Scientist: The target is a HEAT repeat domain-containing protein from Bacteroidota: MAQKEIKKDVSFERLNKFLRQNKKIDWQTINLVDKKVNDTLNWKGVEDSQEDVLKKVKGYQRMVRVLGEDNPKIIKALLKKNIHSAIQIAAMTQKHFINECSKIFKNDDEYIKEVHKKAVAIRSKLLVRYVEHTQNKEPHVQQVKTL

The starting nanobody, numbered sequentially, is: EVQLVESGGGVVQPGGSLRLSCAASGFTGRLNRMYWYRQAAGIERELIASISGRGRANYVDSVKGRFTISRDNSENTMYLQMNSLRAEDTGLYYCAKLSDLALYLGLPPNPEDYVWGQGTLVTVSS

Co-folded model of the target and the binder:
Amino acid sequence: MAQKEIKKDVSFERLNKFLRQNKKIDWQTINLVDKKVNDTLNWKGVEDSQEDVLKKVKGYQRMVRVLGEDNPKIIKALLKKNIHSAIQIAAMTQKHFINECSKIFKNDDEYIKEVHKKAVAIRSKLLVRYVEHTQNKEPHVQQVKTL
Amino acid sequence: EVQLVESGGGVVQPGGSLRLSCAASGFTGRLNRMYWYRQAAGIERELIASISGRGRANYVDSVKGRFTISRDNSENTMYLQMNSLRAEDTGLYYCAKLSDLALYLGLPPNPEDYVWGQGTLVTVSS
């Protein structure tokens, strides 16, 4: 327990250091799958944990894409609660998401509702895209395929 | 359902000013970057300005110092104040928002991934 909490705190400290060193990056659009792009980033002081930091930065990127680039403190607090995707937010009821995160959003219930609604819409469109992809790969399954 | 409606276009002399508005509905303004594009006859739409949910603005060089983008999230409305207008500013002006899915997936910007308004015409002529 205590060792896992210390390791988690160190991991987020390293994420914060990395983000401070890369302030000019447009996290919304950068292609973090491309190794050549990632090699251009400033990794000083976090080289020994680059894989872990990159994983957390990818979670940060997903949350920027939900909340917008203007909300780094909120996003970091959500990451600390292990909330790093639209799918996770949509899996909560709106009431549950408000109850869990109200303090993070400074008790701005309208803002929280807006974030939850956006996450649900993203999940719905992802599900449609996944079903279409699966159906395109399976010839002759049209008769019983429904959502 | 996302809807964008531009207004404020018209005919103006060179050196004049216009203020465009984009009324938005079906999404939360403060979560979403919004864009102004323009299209001259026979040319593809070009980005001219964008604004983040909290009001951080970006401009292309050809409009810096002359155009100011702003937004009022309480009214879910974006504005483009255009000063010192020139003949080359003539065109159809669109407001736009990137779809939430395309943004979330990190897809390259593509016209079909945006939600567009119908456009408002700006004519700068002497």

Colleague: All structures and binding changes here are computed by a model, not measured.

Scientist: Would L101A, in the binder's CDR3, help or hurt the interaction?

Colleague: It is predicted to hurt badly. Leu101 rests against the target's Lys125 and Leu126, and with alanine no reliable binding pose emerges. A methyl group is probably too short to cover that helical surface.

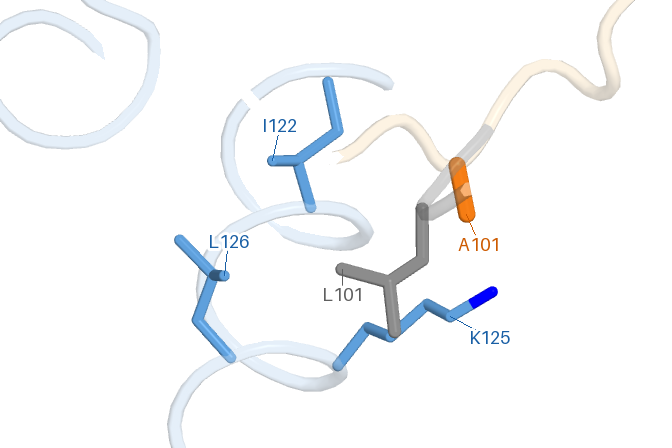
L101A, with the old side chain gray, the new one orange, and target Ile122, Lys125 and Leu126 blue. Each close-up shows one of several predicted models, with close polar atoms joined by dashes; a bond that most other predictions lack is treated as absent in the text.

Scientist: Would G106W, also in CDR3, mature affinity?

Colleague: No, predicted affinity erodes sharply. Gly106 only grazes target Arg65, and the mutant cannot be placed with confidence. The loop may need glycine's small size or backbone freedom.

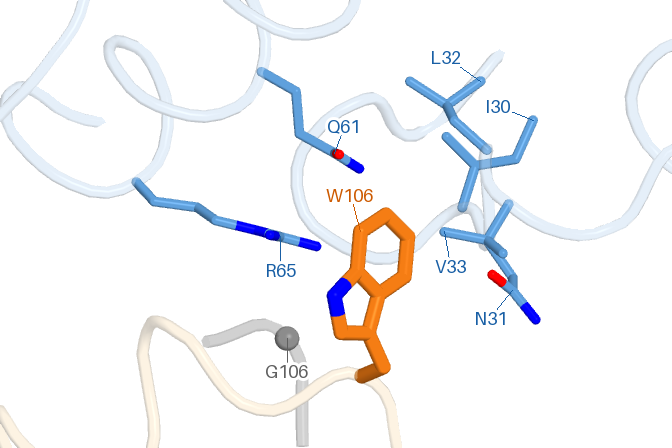
G106W laid onto the earlier pose, near target Ile30 to Val33, Gln61 and Arg65.

Scientist: Is S52D, in CDR2, predicted to be an improvement?

Colleague: No, a large step backward. Ser52 hydrogen-bonds to target Asp70, while aspartate leaves the pose uncertain. A negative charge beside the target's Glu69 and Asp70 is probably repelled.

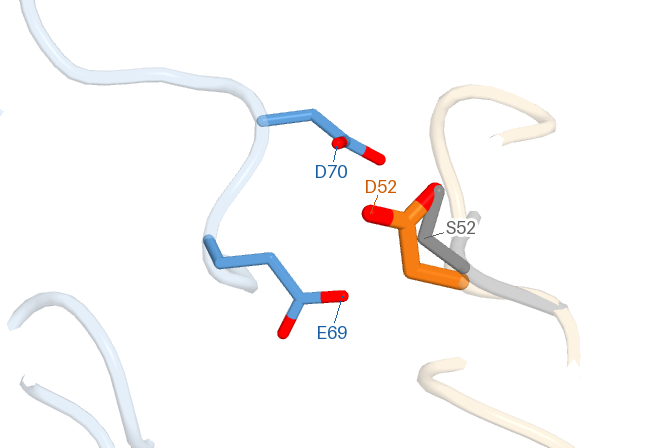
S52D laid onto the earlier pose, near target Glu69 and Asp70.

Scientist: Is R30T, in CDR1, likely to reinforce the interaction?

Colleague: No, it is expected to undermine it severely. Arg30 forms salt bridges with target Asp108 and Glu114 and leans on Tyr111. Threonine has neither that reach nor that charge, which may explain why no convincing pose appears.

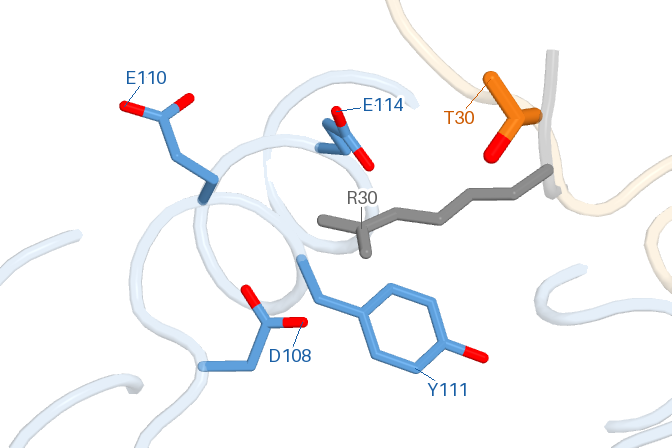
R30T laid onto the earlier pose, near target Asp108, Glu110, Tyr111 and Glu114.

Scientist: Does N32E, in the same loop, make the binder stickier?

Colleague: No, far less sticky in the model. Asn32 just brushes target Lys118. Glutamate might seem a natural partner for lysine, but the mutant has no trustworthy pose, so the contacts don't explain the loss.

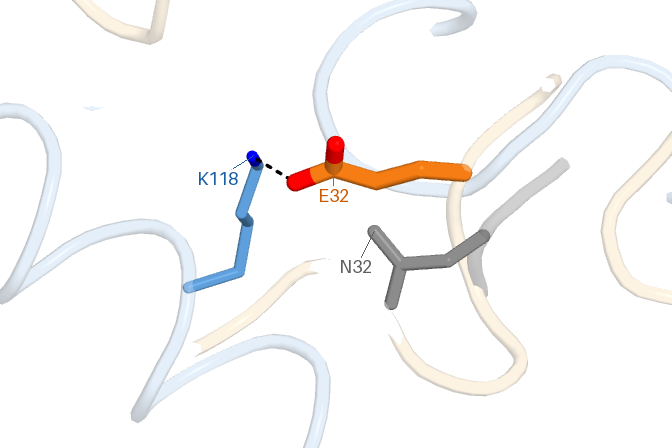
N32E beside target Lys118.

Scientist: Which binds more tightly, the CDR3 mutant L103W or the best design so far?

Colleague: The best so far, still the starting design, is predicted to. Leu103 lies against target Gln28 and Arg65, and its backbone hydrogen-bonds to Arg65. Tryptophan also reaches target Thr29 but loses that bond. The pose shifts, and binder Arg33 loses its salt bridge to target Glu69, suggesting the ring is too bulky.

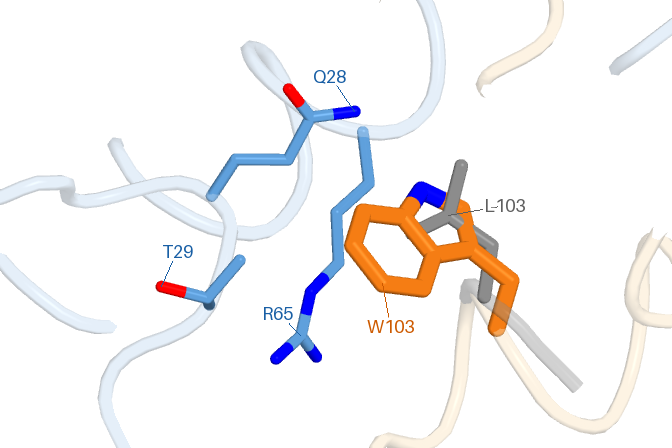
L103W with target Gln28, Thr29 and Arg65.

Scientist: Would S99D, in CDR3, help or hurt?

Colleague: It is predicted to help. Ser99 has no steady partner, whereas aspartate forms a salt bridge with target Lys125. That apparently outweighs binder Leu105 losing contact with target Leu126. S99D is carried forward.

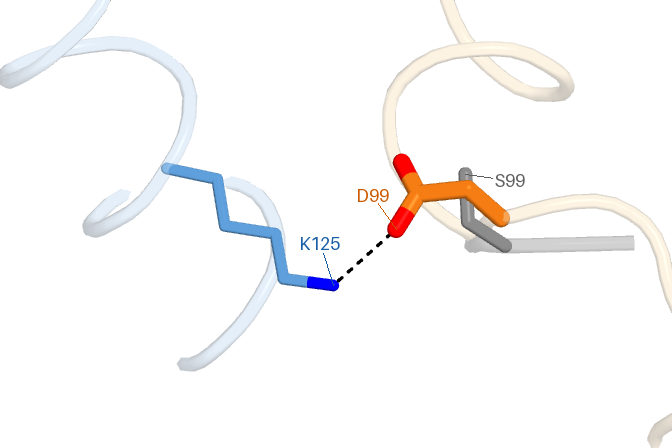
S99D beside target Lys125.

Scientist: Would L31F, in CDR1, count as affinity-maturing?

Colleague: No, computed affinity stays about flat. Leu31 nestles among target Leu67, Tyr111, Glu114, Val115 and Lys118. Phenylalanine keeps only Tyr111, Glu114 and the backbone hydrogen bond to Lys118. Binder Asn32 gains a hydrogen bond to that lysine, perhaps compensating. Leucine stays.

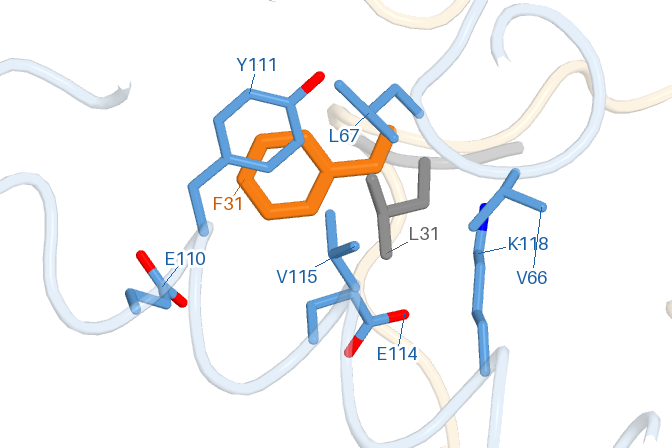
L31F among target Leu67, Tyr111, Glu114, Val115 and Lys118.

Scientist: Is S52T predicted to improve on the best design so far?

Colleague: Yes, it is an improvement, and it is kept. Threonine preserves serine's hydrogen bond to target Asp70, although binder Arg54 loses its own backbone bond there. Unlike aspartate, threonine offers a neutral hydroxyl. Its extra methyl may improve the fit, since it touches target Glu69 in later models.

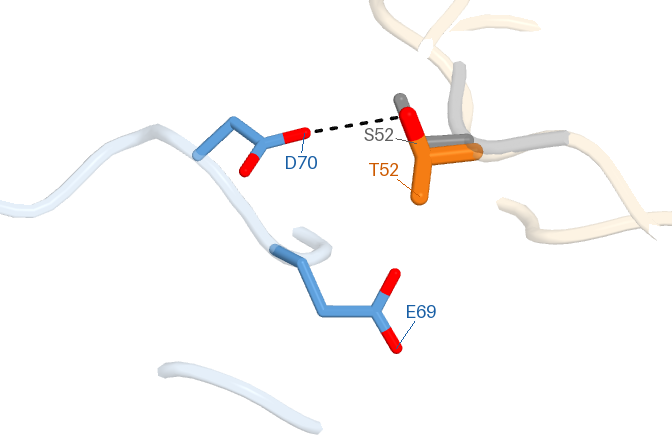
S52T beside target Glu69 and Asp70.

Scientist: Is the interaction likely to be reinforced by L105D, in CDR3?

Colleague: No, the model has it undermined. Leu105 now only skims target Arg65, Leu126 and Arg129, yet aspartate finds no lasting contact, even with those arginines. The pose moves, and binder Arg30 loses its salt bridge to target Glu114. Even light hydrophobic contact may help seat the loop.

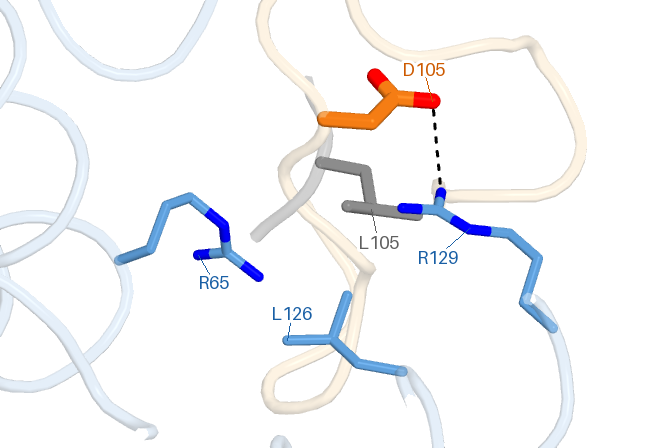
L105D with target Arg65, Leu126 and Arg129.

Scientist: Is L103N likely to make the binder stickier?

Colleague: No, it is predicted to be much less sticky. Asparagine keeps the backbone hydrogen bond to target Arg65 and adds a bond to that residue's backbone, but gives up Gln28. The binder shifts, and its Leu31 leaves target Leu67 and Tyr111. Polar bonding seems a poor substitute for leucine's nonpolar fit.

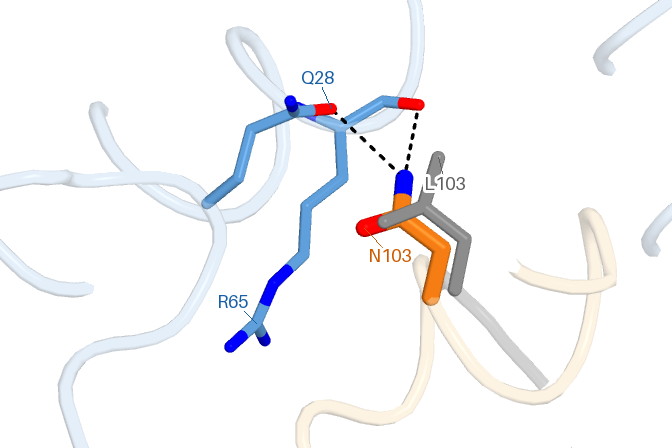
L103N with target Gln28 and Arg65.

Scientist: Compare the CDR3 mutant D113N with the best design so far: which binds more tightly?

Colleague: The mutant, by prediction, so D113N is carried forward. Neither Asp113 nor Asn113 steadily touches the target, so contacts don't explain the gain. Removing the charge might affect loop shape or overall electrostatics.

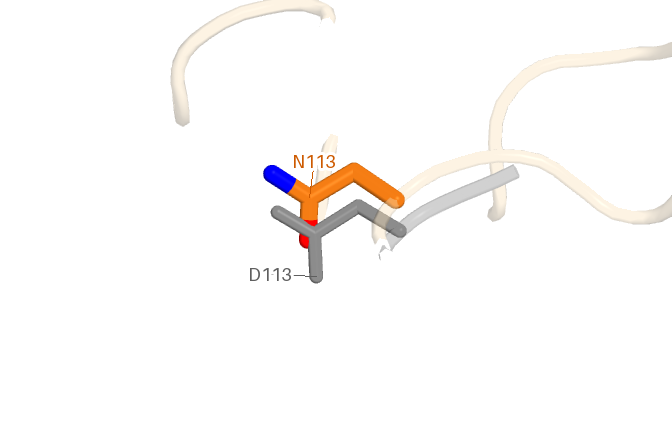
D113N, with no target residue close enough to be drawn.

Scientist: Would L103F help or hurt?

Colleague: It is expected to hurt greatly. Phenylalanine still meets target Gln28 and Arg65 but, like tryptophan, loses the backbone hydrogen bond. Binder Thr52 also slips off target Glu69. Together with the asparagine mutant, this suggests the site needs leucine's shape as well as its hydrophobicity.

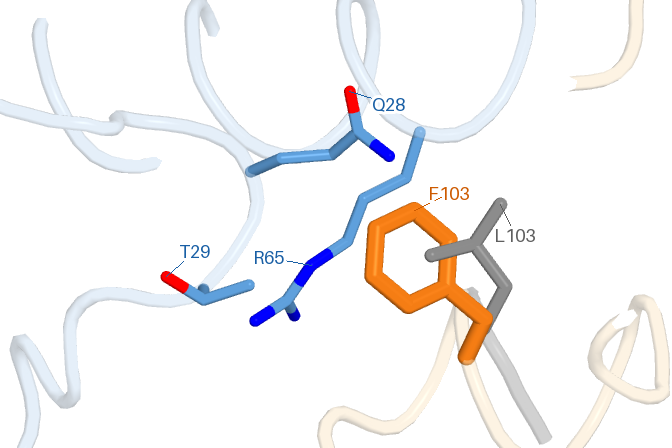
L103F with target Gln28, Thr29 and Arg65.

Scientist: Would R54G, in CDR2, mature affinity?

Colleague: No, modelled affinity is roughly level. Arg54 lies against target Asp70 and hydrogen-bonds to its backbone and to Asn71. Glycine gives those up but bonds to Asp70 through its own backbone, possibly offsetting the loss. Arginine stays.

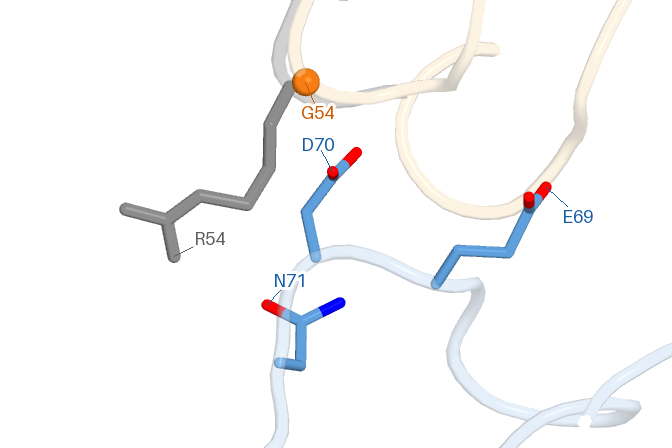
R54G with target Glu69, Asp70 and Asn71.

Scientist: Is L31R predicted to be an improvement?

Colleague: No, a big step backward. Arginine abandons most of leucine's partners, keeping target Tyr111 and turning toward Gly68 and Glu69. It forms a salt bridge with Glu69, but the pose shifts, breaking the bridges from binder Arg33 to that glutamate and from binder Arg30 to target Asp108. The charge probably suits leucine's partly hydrophobic pocket poorly.

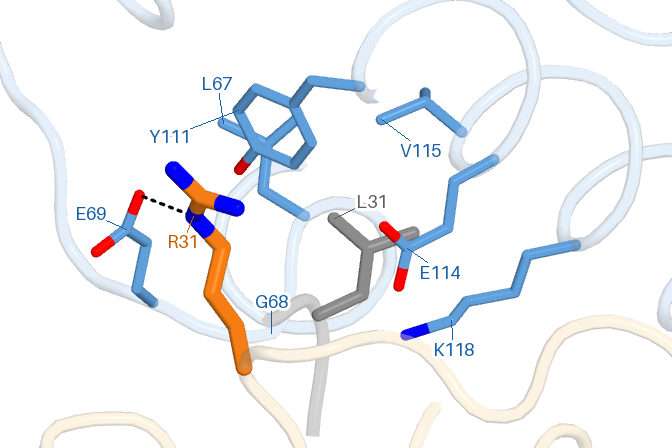
L31R with target Leu67, Gly68, Glu69, Tyr111 and Val115.

Scientist: Which design is best overall?

Colleague: S52T/S99D/D113N, predicted to bind far better than the start, with a confidently modelled interface: EVQLVESGGGVVQPGGSLRLSCAASGFTGRLNRMYWYRQAAGIERELIASITGRGRANYVDSVKGRFTISRDNSENTMYLQMNSLRAEDTGLYYCAKLDDLALYLGLPPNPENYVWGQGTLVTVSS

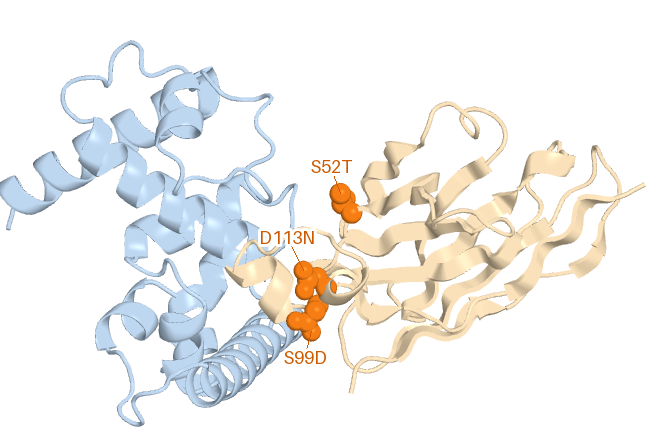
The final complex, with the target pale blue, the binder pale orange and the S52T/S99D/D113N side chains as orange spheres.

Scientist: What does this target want from a binder?

Colleague: The predictions favor matched charges around well-fitted hydrophobic side chains. On the acidic side, binder Arg30 pairs with target Asp108 and Glu114, Arg33 with Glu69, and Arg56 with Asp70, beside a neutral hydroxyl at binder position 52, preferably threonine. On the basic side, binder Asp99 pairs with target Lys125.

They also favor leucine at binder positions 31, 101, 103 and 105, glycine at 106 and asparagine at 32 and 113, while tolerating Phe31 and Gly54. Binder Tyr104 sits against target Arg62, Val66, Ala86 and Ile122, though no mutant tests it. They argue against shortening Arg30 or Leu101, acids at 32, 52 or 105, arginine at 31, tryptophan at 106, and aromatics or asparagine at 103.